The starting design is a nanobody (VHH) directed at a winged helix-turn-helix transcriptional regulator from Francisellaceae.

Target sequence: MPTKKQQSWTFLTNHSHVLCLINSDPNITIRDMAIKVGITERAVLNILSDLTETAYLTVTKIGRNNHYTINKDKKLRHPIESHCNIDDFLKPLAIKKS

Starting design: EVQLVESGGGVVQPGGSLRLSCAASGFAIGPNTMYWYRQAAGIERELIASIRYDGRIYYVDSVKGRFTISRDNSENTMYLQMNSLRAEDTGLYYCTAWDITDYYGRLYMDVYWGQGTLVTVSS

The predicted pose of the binder on its target:
């Protein structure tokens, strides 16, 4: 069953939130993604599958952690935005590390 | 020990066919999502096909209608049937699998890659 949101909305989907987190930390854990986005670990896995199946994401291993590589040159999916690539989209949303 | 081992690569003429195998040991492929990638010399790996745990299948446009992904859970093996091969299909073909484990409400993903099998399409 879907979980009801806190009756608020955001401009970006959770697929975008996951991509932003990966862009900032390519070795982020499933648990940390779930906590930071505010969704279940199963929902994170489903998002990762969607992104990988459509070639936005590749998953490998570095040490004990998964490593995520974003295909930054791939165009966005919706016709309204398909003139932009993933990198155009993620750069302005980059999470600064302190 | 977990392993993915690709086989079935070789040299074929344009228009020919090959069947690749990805044999898994140390985990069951049936409950997992698996992918085929290829890498031509000097180029990044590209996804070419996927099969999800529930049987949903995806192909990249360049191989649609020519390649068929399948798996046989009883042999713990995924296959890629490649027909109407072209020179641009030349490359090292890898399989990869996402092994998902549920351990007391926590989900763990282990990602495995094979070492690849070489496909050469040349006249």
């Amino acid at each position: 069953m879907p979980t009801k949101k806190q009756q608020s909305w955001t401009f970006l989907t959770n697929h975008s939130h996951v991509l932003c987190l990966i862009n900032s930390d390519p070795n982020i854990t499933i648990r940390d993604m779930a906590i930071k986005v505010g969704i279940t670990e199963r929902a994170v896995l489903n998002i990762l599958s969607d992104l990988t199946e459509t070639a936005y994401l590749t998953v490998t291993k570095i040490g004990r952690n998964n490593h995520y590589t974003i295909n930054k040159d791939k165009k966005l999916r919706h016709p309204i935005e398909s003139h932009c690539n993933i990198d155009d989209f993620l750069k302005p949303l980059a999470i600064k590390k302190s | 020990e977990v392993q993915l081992v690709e086989s079935g690569g070789g040299v074929v003429q344009p228009g020919g066919s090959l069947r690749l195998s990805c044999a898994a040991s140390g985990f069951a492929i049936g409950p997992n999502t698996m992918y085929w990638y290829r890498q031509a010399a000097g180029i990044e790996r590209e996804l070419i096909a996927s099969i999800r745990y529930d049987g949903r299948i995806y192909y990249v446009d360049s191989v649609k209608g020519r390649f068929t992904i399948s798996r046989d859970n009883s042999e713990n093996t995924m296959y890629l049937q490649m027909n109407s091969l072209r020179a641009e299909d030349t490359g090292l073909y890898y399989c990869t699998a996402w092994d998902i484990t549920d351990y007391y409400g926590r989900l763990y993903m282990d990602v495995y890659w094979g070492q690849g099998t070489l496909v050469t399409v040349s006249s």

Numbering runs sequentially along each chain. In the binder's CDR3 loop, Trp98, Ile100 and Met109 cover a largely hydrophobic patch around target Leu45, Leu48 and Val59. In CDR2, Arg52 pairs with target Asp50 and Glu53. All structures and outcomes here are computed predictions, and none has been checked by experiment.

Each trial edits the binder and is compared with the parent sequence, the best design so far.

## Trial 1

Q: Binder Trp98 rests against target Leu48, Ser49, Thr52 and Val59, while Arg106 pairs with target Glu41 beside Arg31. How does Trp98Gln/Arg106Lys fare?

A: It ranks worse. Gln98 retains only target Thr52, and Lys106 has no lasting partner. Losing the broad indole surface probably contributes.

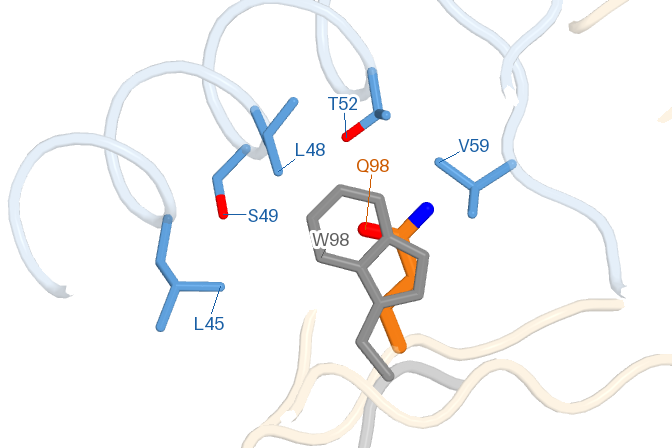
Trp98Gln, with the old side chain gray, the new one orange, and target Leu45, Leu48, Ser49, Thr52 and Val59 blue. Here and below, any dashes link polar atoms that lie close in one sampled model; the text goes by what most predictions agree on, which may be fewer bonds.

## Trial 2

Q: Tyr58Arg/Trp98Thr/Val111Ser replaces the same tryptophan, a tyrosine on target Glu53 and a valine on target Val59. What happens?

A: The variant ranks far worse, with no reliable placement on the target. Small polar side chains at 98 and 111 may leave the hydrophobic patch poorly covered.

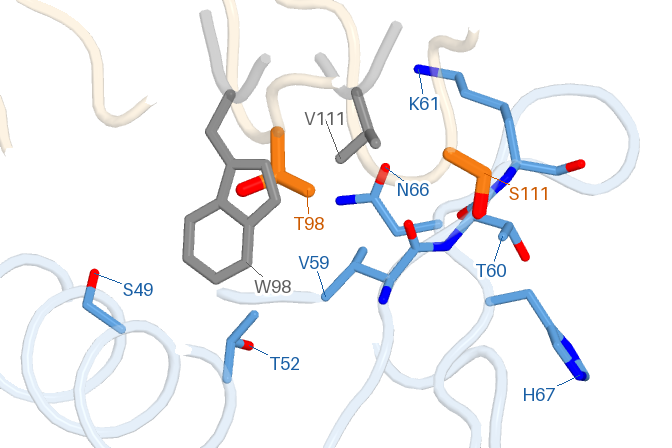
Trp98Thr/Val111Ser, overlaid on the earlier pose, near target Thr52, Val59 and Asn66.

## Trial 3

Q: Binder Arg52 pairs with target Asp50 and Glu53, Ile100 touches target Leu45, and Arg106 pairs with target Glu41. What does Arg52Glu/Ile100Val/Arg106Lys do?

A: It is computed to be strongly unfavorable, and the binding mode becomes uncertain. Repulsion between Glu52 and the target's acids is a plausible cause, though no edit is isolated.

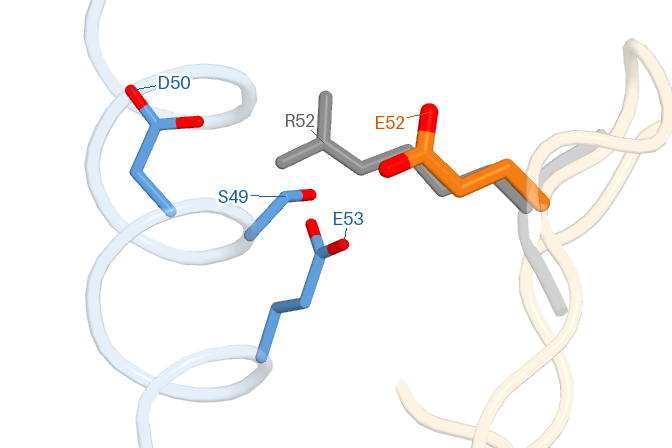
Arg52Glu, overlaid on the earlier pose, beside target Asp50 and Glu53.

## Trial 4

Q: Ile29Val/Tyr104Gly/Arg106Ser changes two residues without stable contacts and the arginine beside target Arg31 and Glu41. How does it rank?

A: It ranks better and becomes the parent sequence. Ser106 hydrogen-bonds to target Arg31, and binder Tyr35 gains a hydrogen bond to target Ser49. Relieving repulsion between the arginines may outweigh the lost salt bridge, although the other edits could contribute.

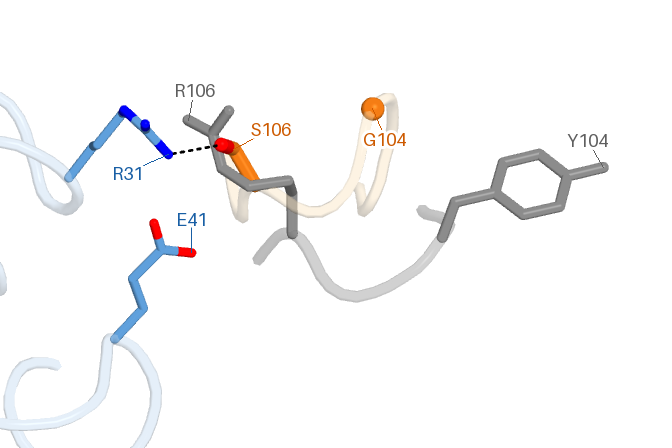
Arg106Ser/Tyr104Gly with target Arg31 and Glu41.

## Trial 5

Q: Binder Ser50 hydrogen-bonds to target Glu53, and Met109 touches target Ile30 and Tyr68, its backbone bonding to target Asn66. What follows Ser50Lys/Met109Leu?

A: The pair ranks far worse, yielding no dependable complex. Lysine may be too long for serine's place, and branched leucine may fit less easily than flexible methionine.

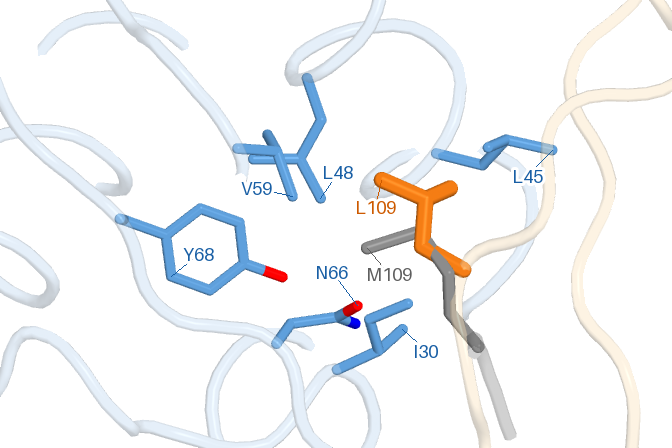
Met109Leu among target Ile30, Leu45, Val59, Asn66 and Tyr68.

## Trial 6

Q: Tyr58His/Val111Leu alters a tyrosine bonded to the backbone of target Glu53 and a valine against target Val59 and Asn66. What is the result?

A: It is computed to be strongly unfavorable, and its contacts cannot be assigned reliably. The larger leucine might crowd the target's strands, but the histidine's share is unknown.

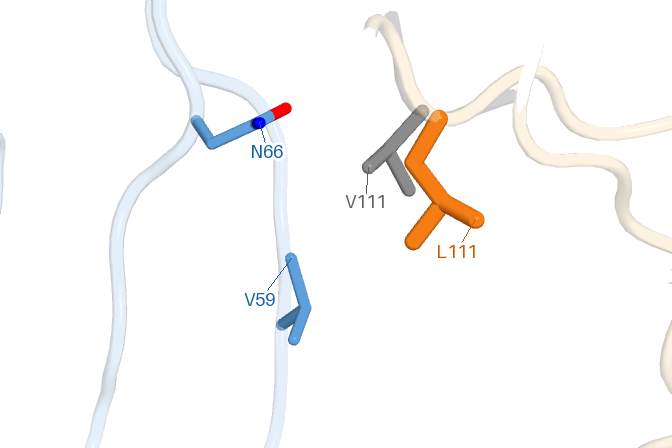
Val111Leu beside target Val59 and Asn66.

## Trial 7

Q: Binder Tyr35 contacts target Ser49 and Thr52, Gly105 grazes target Glu41, and Leu107 lies against target Glu41 and Arg42. How does Tyr35Trp/Gly105Glu/Leu107Phe compare?

A: It ranks far worse and finds no convincing placement. Every edit adds bulk, suggesting crowding, and Glu105 may also repel target Glu41.

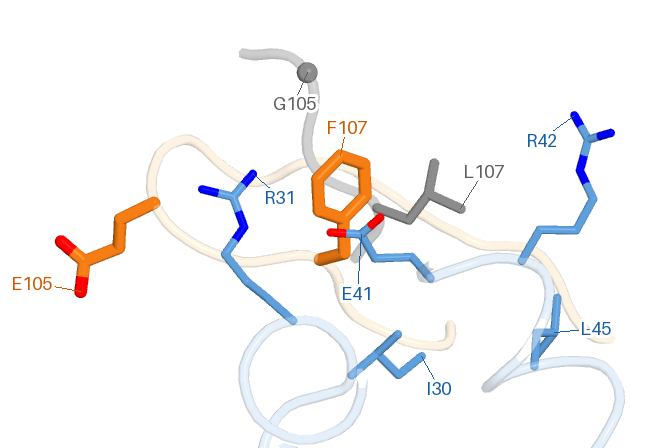
Leu107Phe/Gly105Glu near target Glu41, Arg42 and Leu45.

## Trial 8

Q: Arg52Lys/Leu107Glu replaces the arginine bridging target Asp50 and Glu53 and the leucine on target Glu41 and Arg42. Where does it rank?

A: It ranks far worse, without a trustworthy pose. Lysine keeps the charge but lacks arginine's forked hydrogen-bonding group, and Glu107 may be repelled by target Glu41.

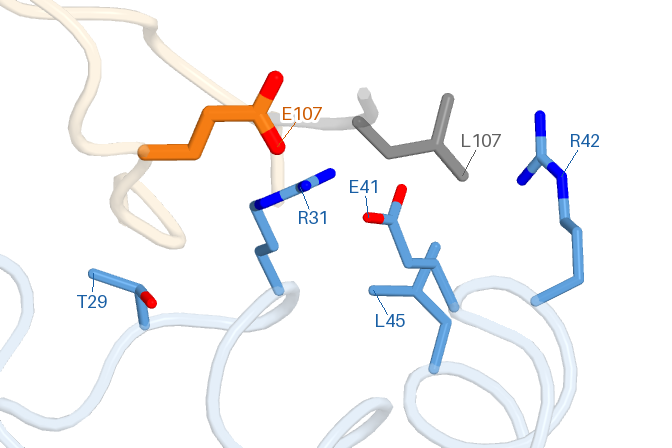
Leu107Glu, overlaid on the earlier pose, near target Arg31, Glu41 and Arg42.

## Trial 9

Q: In the binder's CDR1, Ala28 has no lasting contact and Thr33 only brushes target Ser49. What does Ala28Thr/Thr33Tyr do?

A: It is computed to be favorable, and both edits are carried forward. Tyr33 lies against target Leu45 and Ser49 and hydrogen-bonds to target Arg42 and Asn46. Binder Arg56 also gains salt bridges to target Asp50 and Glu53. Tyrosine probably spans a gap that threonine cannot, offering a ring for packing and a hydroxyl for polar partners.

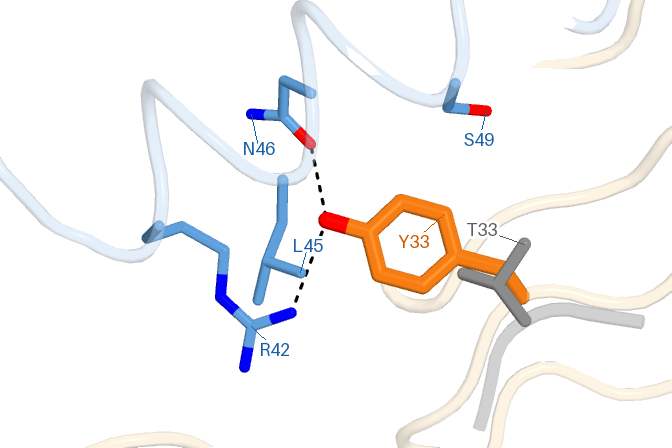
Thr33Tyr with target Arg42, Leu45, Asn46 and Ser49.

## Trial 10

Q: Tyr33Gln/Arg56Asn/Tyr58His changes that tyrosine, the arginine paired with target Asp50 and Glu53, and the ring on target Glu53. How does it fare?

A: It ranks far worse. Gln33 only hydrogen-bonds to target Ser49 and Asn56 disengages, while His58 still contacts target Glu53. The losses at 33 and 56 are the likelier causes.

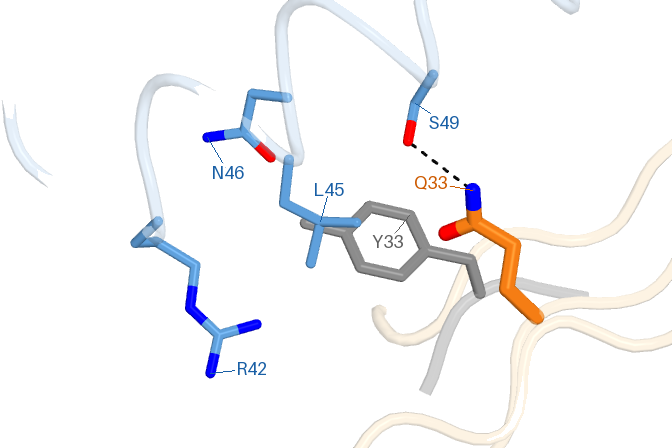
Tyr33Gln with target Arg42, Leu45, Asn46 and Ser49.

## Trial 11

Q: Binder Ser50 and Tyr58 both meet target Glu53, and Gly105 skims target Glu41. What comes of Ser50Pro/Tyr58Trp/Gly105Leu?

A: The set is computed to be strongly unfavorable, with no well-defined complex. Proline removes a hydrogen-bonding hydroxyl and may distort the backbone, while the larger residues may not fit.

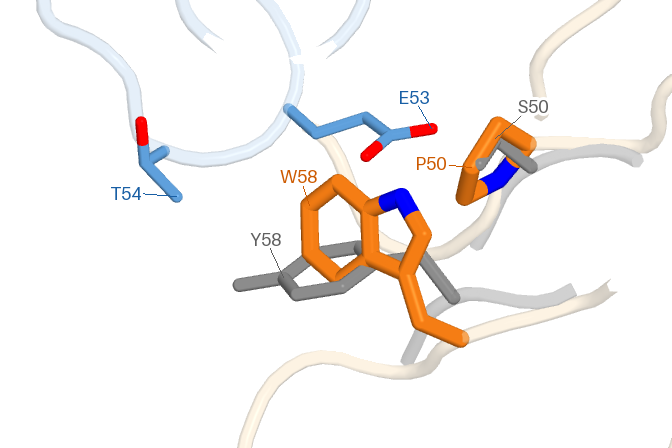
Tyr58Trp/Ser50Pro, overlaid on the earlier pose, beside target Glu53 and Thr54.

## Trial 12

Q: Binder Tyr53 touches target Arg42 and hydrogen-bonds to target Asn46, while Leu107 covers target Glu41, Arg42 and Leu45. How does Tyr53Leu/Leu107Asp rank?

A: It ranks far worse. Leu53 hardly reaches target Arg42, Asp107 shifts to target Thr29 and Ile30, and binder Tyr33 loses its bond to target Arg42. Together, the edits appear to undo the packing along this helix.

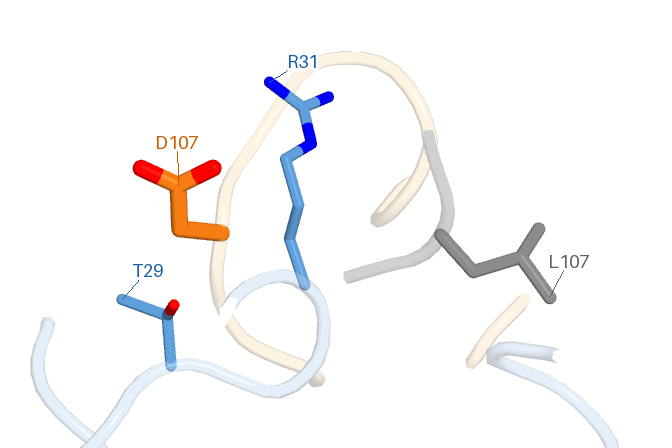
Leu107Asp near target Thr29 and Arg31, with the old binder overlaid on the new pose.

## Trial 13

Q: Tyr33Asp/Ser106Arg replaces the ring on target Leu45 and Ser49 and a serine now only grazing target Arg31 and Glu41. What happens?

A: The pair is computed to be unfavorable. Asp33 offers just a hydrogen bond to target Ser49, and Arg106 again sits against target Arg31. Lost packing and renewed repulsion may both matter.

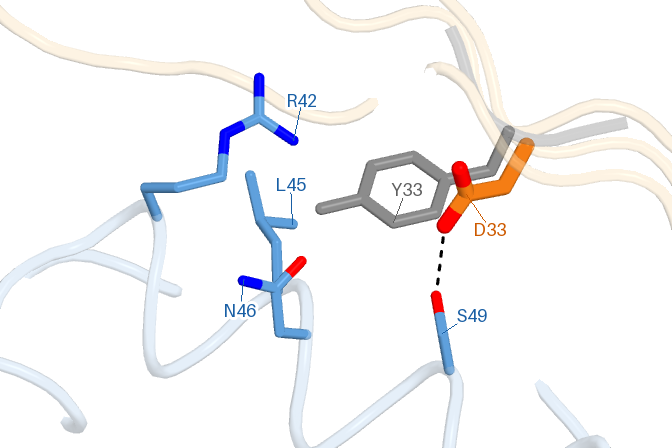
Tyr33Asp with target Arg42, Leu45, Asn46 and Ser49.

## Trial 14

Q: Trp98Ser/Ser106Glu changes that same serine and the tryptophan on target Leu48, Ser49, Thr52 and Val59. How does it compare?

A: It ranks far worse, and the binder cannot be placed with confidence. Serine probably leaves much of the tryptophan's space empty, and Glu106 could repel target Glu41.

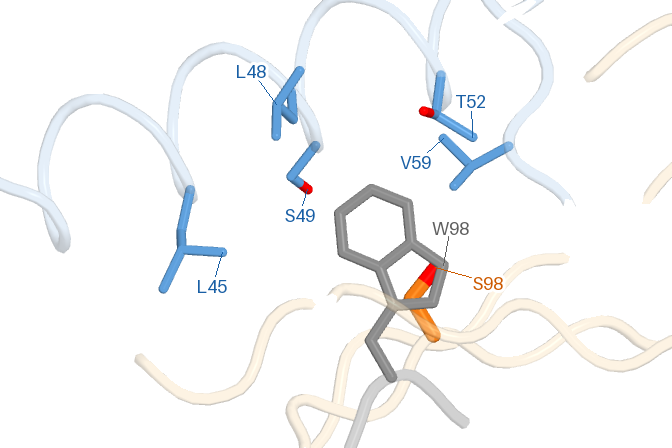
Trp98Ser with target Leu48, Ser49, Thr52 and Val59.

## Trial 15

Q: Binder Tyr53 engages target Arg42 and Asn46, and Tyr108 lightly touches target Ile30. What does Tyr53Glu/Tyr108Asp do?

A: It ranks worse. The new glutamate forms a salt bridge with target Arg42, but Asp108 has no stable partner and binder Arg56 loses its bridges to target Asp50 and Glu53. The new charge pair apparently cannot offset the losses.

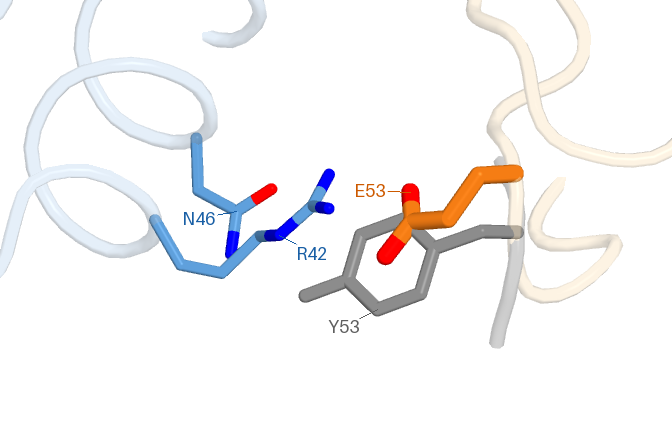
Tyr53Glu beside target Arg42 and Asn46.

## Trial 16

Q: Neither binder Pro31 in CDR1 nor Asp99 in CDR3 consistently touches the target. How does Pro31Asp/Asp99Val fare?

A: It ranks better and becomes the parent sequence. Neither new residue makes a lasting contact, though binder Tyr58 now reaches target Thr54 and Met109 trades target Ile30 for Val59. The contacts do not clearly explain the gain, which might reflect loop shape.

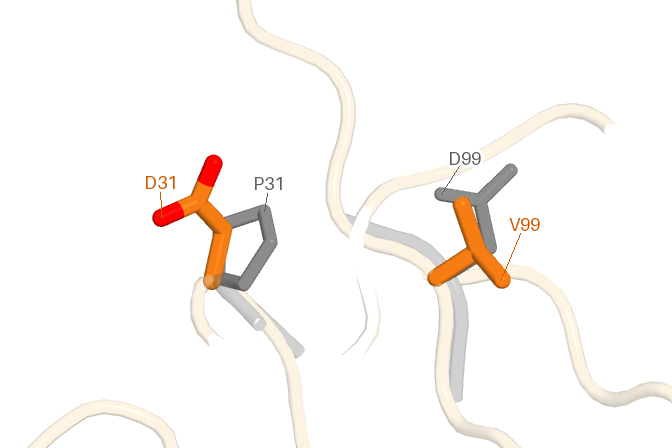
Pro31Asp/Asp99Val, with no target residue close enough to draw.

## Trial 17

Q: Thr28Ala/Tyr58Phe/Gly104Tyr reverts two residues without stable contacts and removes the hydroxyl from the ring on target Glu53 and Thr54. What is the result?

A: It ranks about the same, so the parent sequence stays. Phe58 keeps the same packing, suggesting that the hydroxyl is dispensable, and positions 28 and 104 remain unengaged.

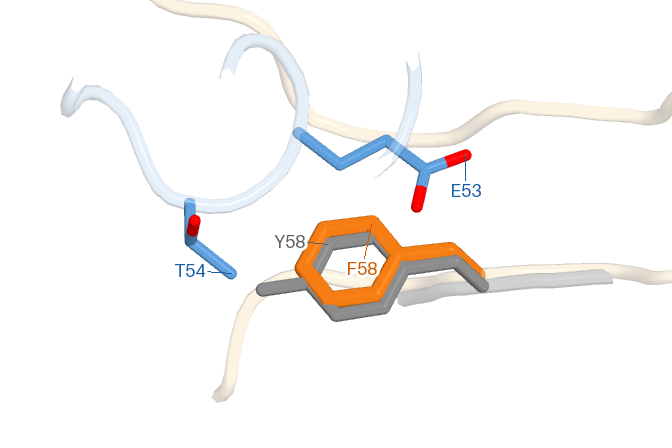
Tyr58Phe beside target Glu53 and Thr54.

## What the target wants

The best design comes from trial 16 and ranks far better than the start, with a confidently predicted interface. It carries Ala28Thr/Ile29Val/Pro31Asp/Thr33Tyr/Asp99Val/Tyr104Gly/Arg106Ser.

Final design: EVQLVESGGGVVQPGGSLRLSCAASGFTVGDNYMYWYRQAAGIERELIASIRYDGRIYYVDSVKGRFTISRDNSENTMYLQMNSLRAEDTGLYYCTAWVITDYGGSLYMDVYWGQGTLVTVSS

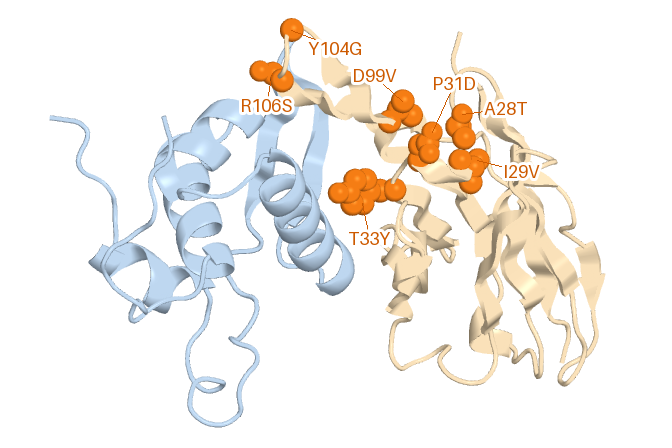
The final complex, with the target pale blue, the binder pale orange and side chains that differ from the start as orange spheres.

The predictions favor large hydrophobic side chains in CDR3: Trp98, Ile100, Leu107 and Met109 together cover target Leu45, Leu48 and Val59. They also favor tyrosines at binder positions 33 and 53, combining packing with hydrogen bonds around target Arg42 and Asn46. Target Asp50 and Glu53 are best met by binder Arg52 and Arg56, supported by a small Ser50 and tyrosine or phenylalanine at 58. Binder Tyr35 bonds to target Ser49, and binder Asp110 pairs with target Lys61.

The predictions disfavor shrinking binder Trp98, removing the rings at 33 or 53, placing acids at 52 or 107, adding bulk at 50 or 105, and setting arginine at 106 beside target Arg31. Because every trial combines edits, each preference for a single position remains an inference.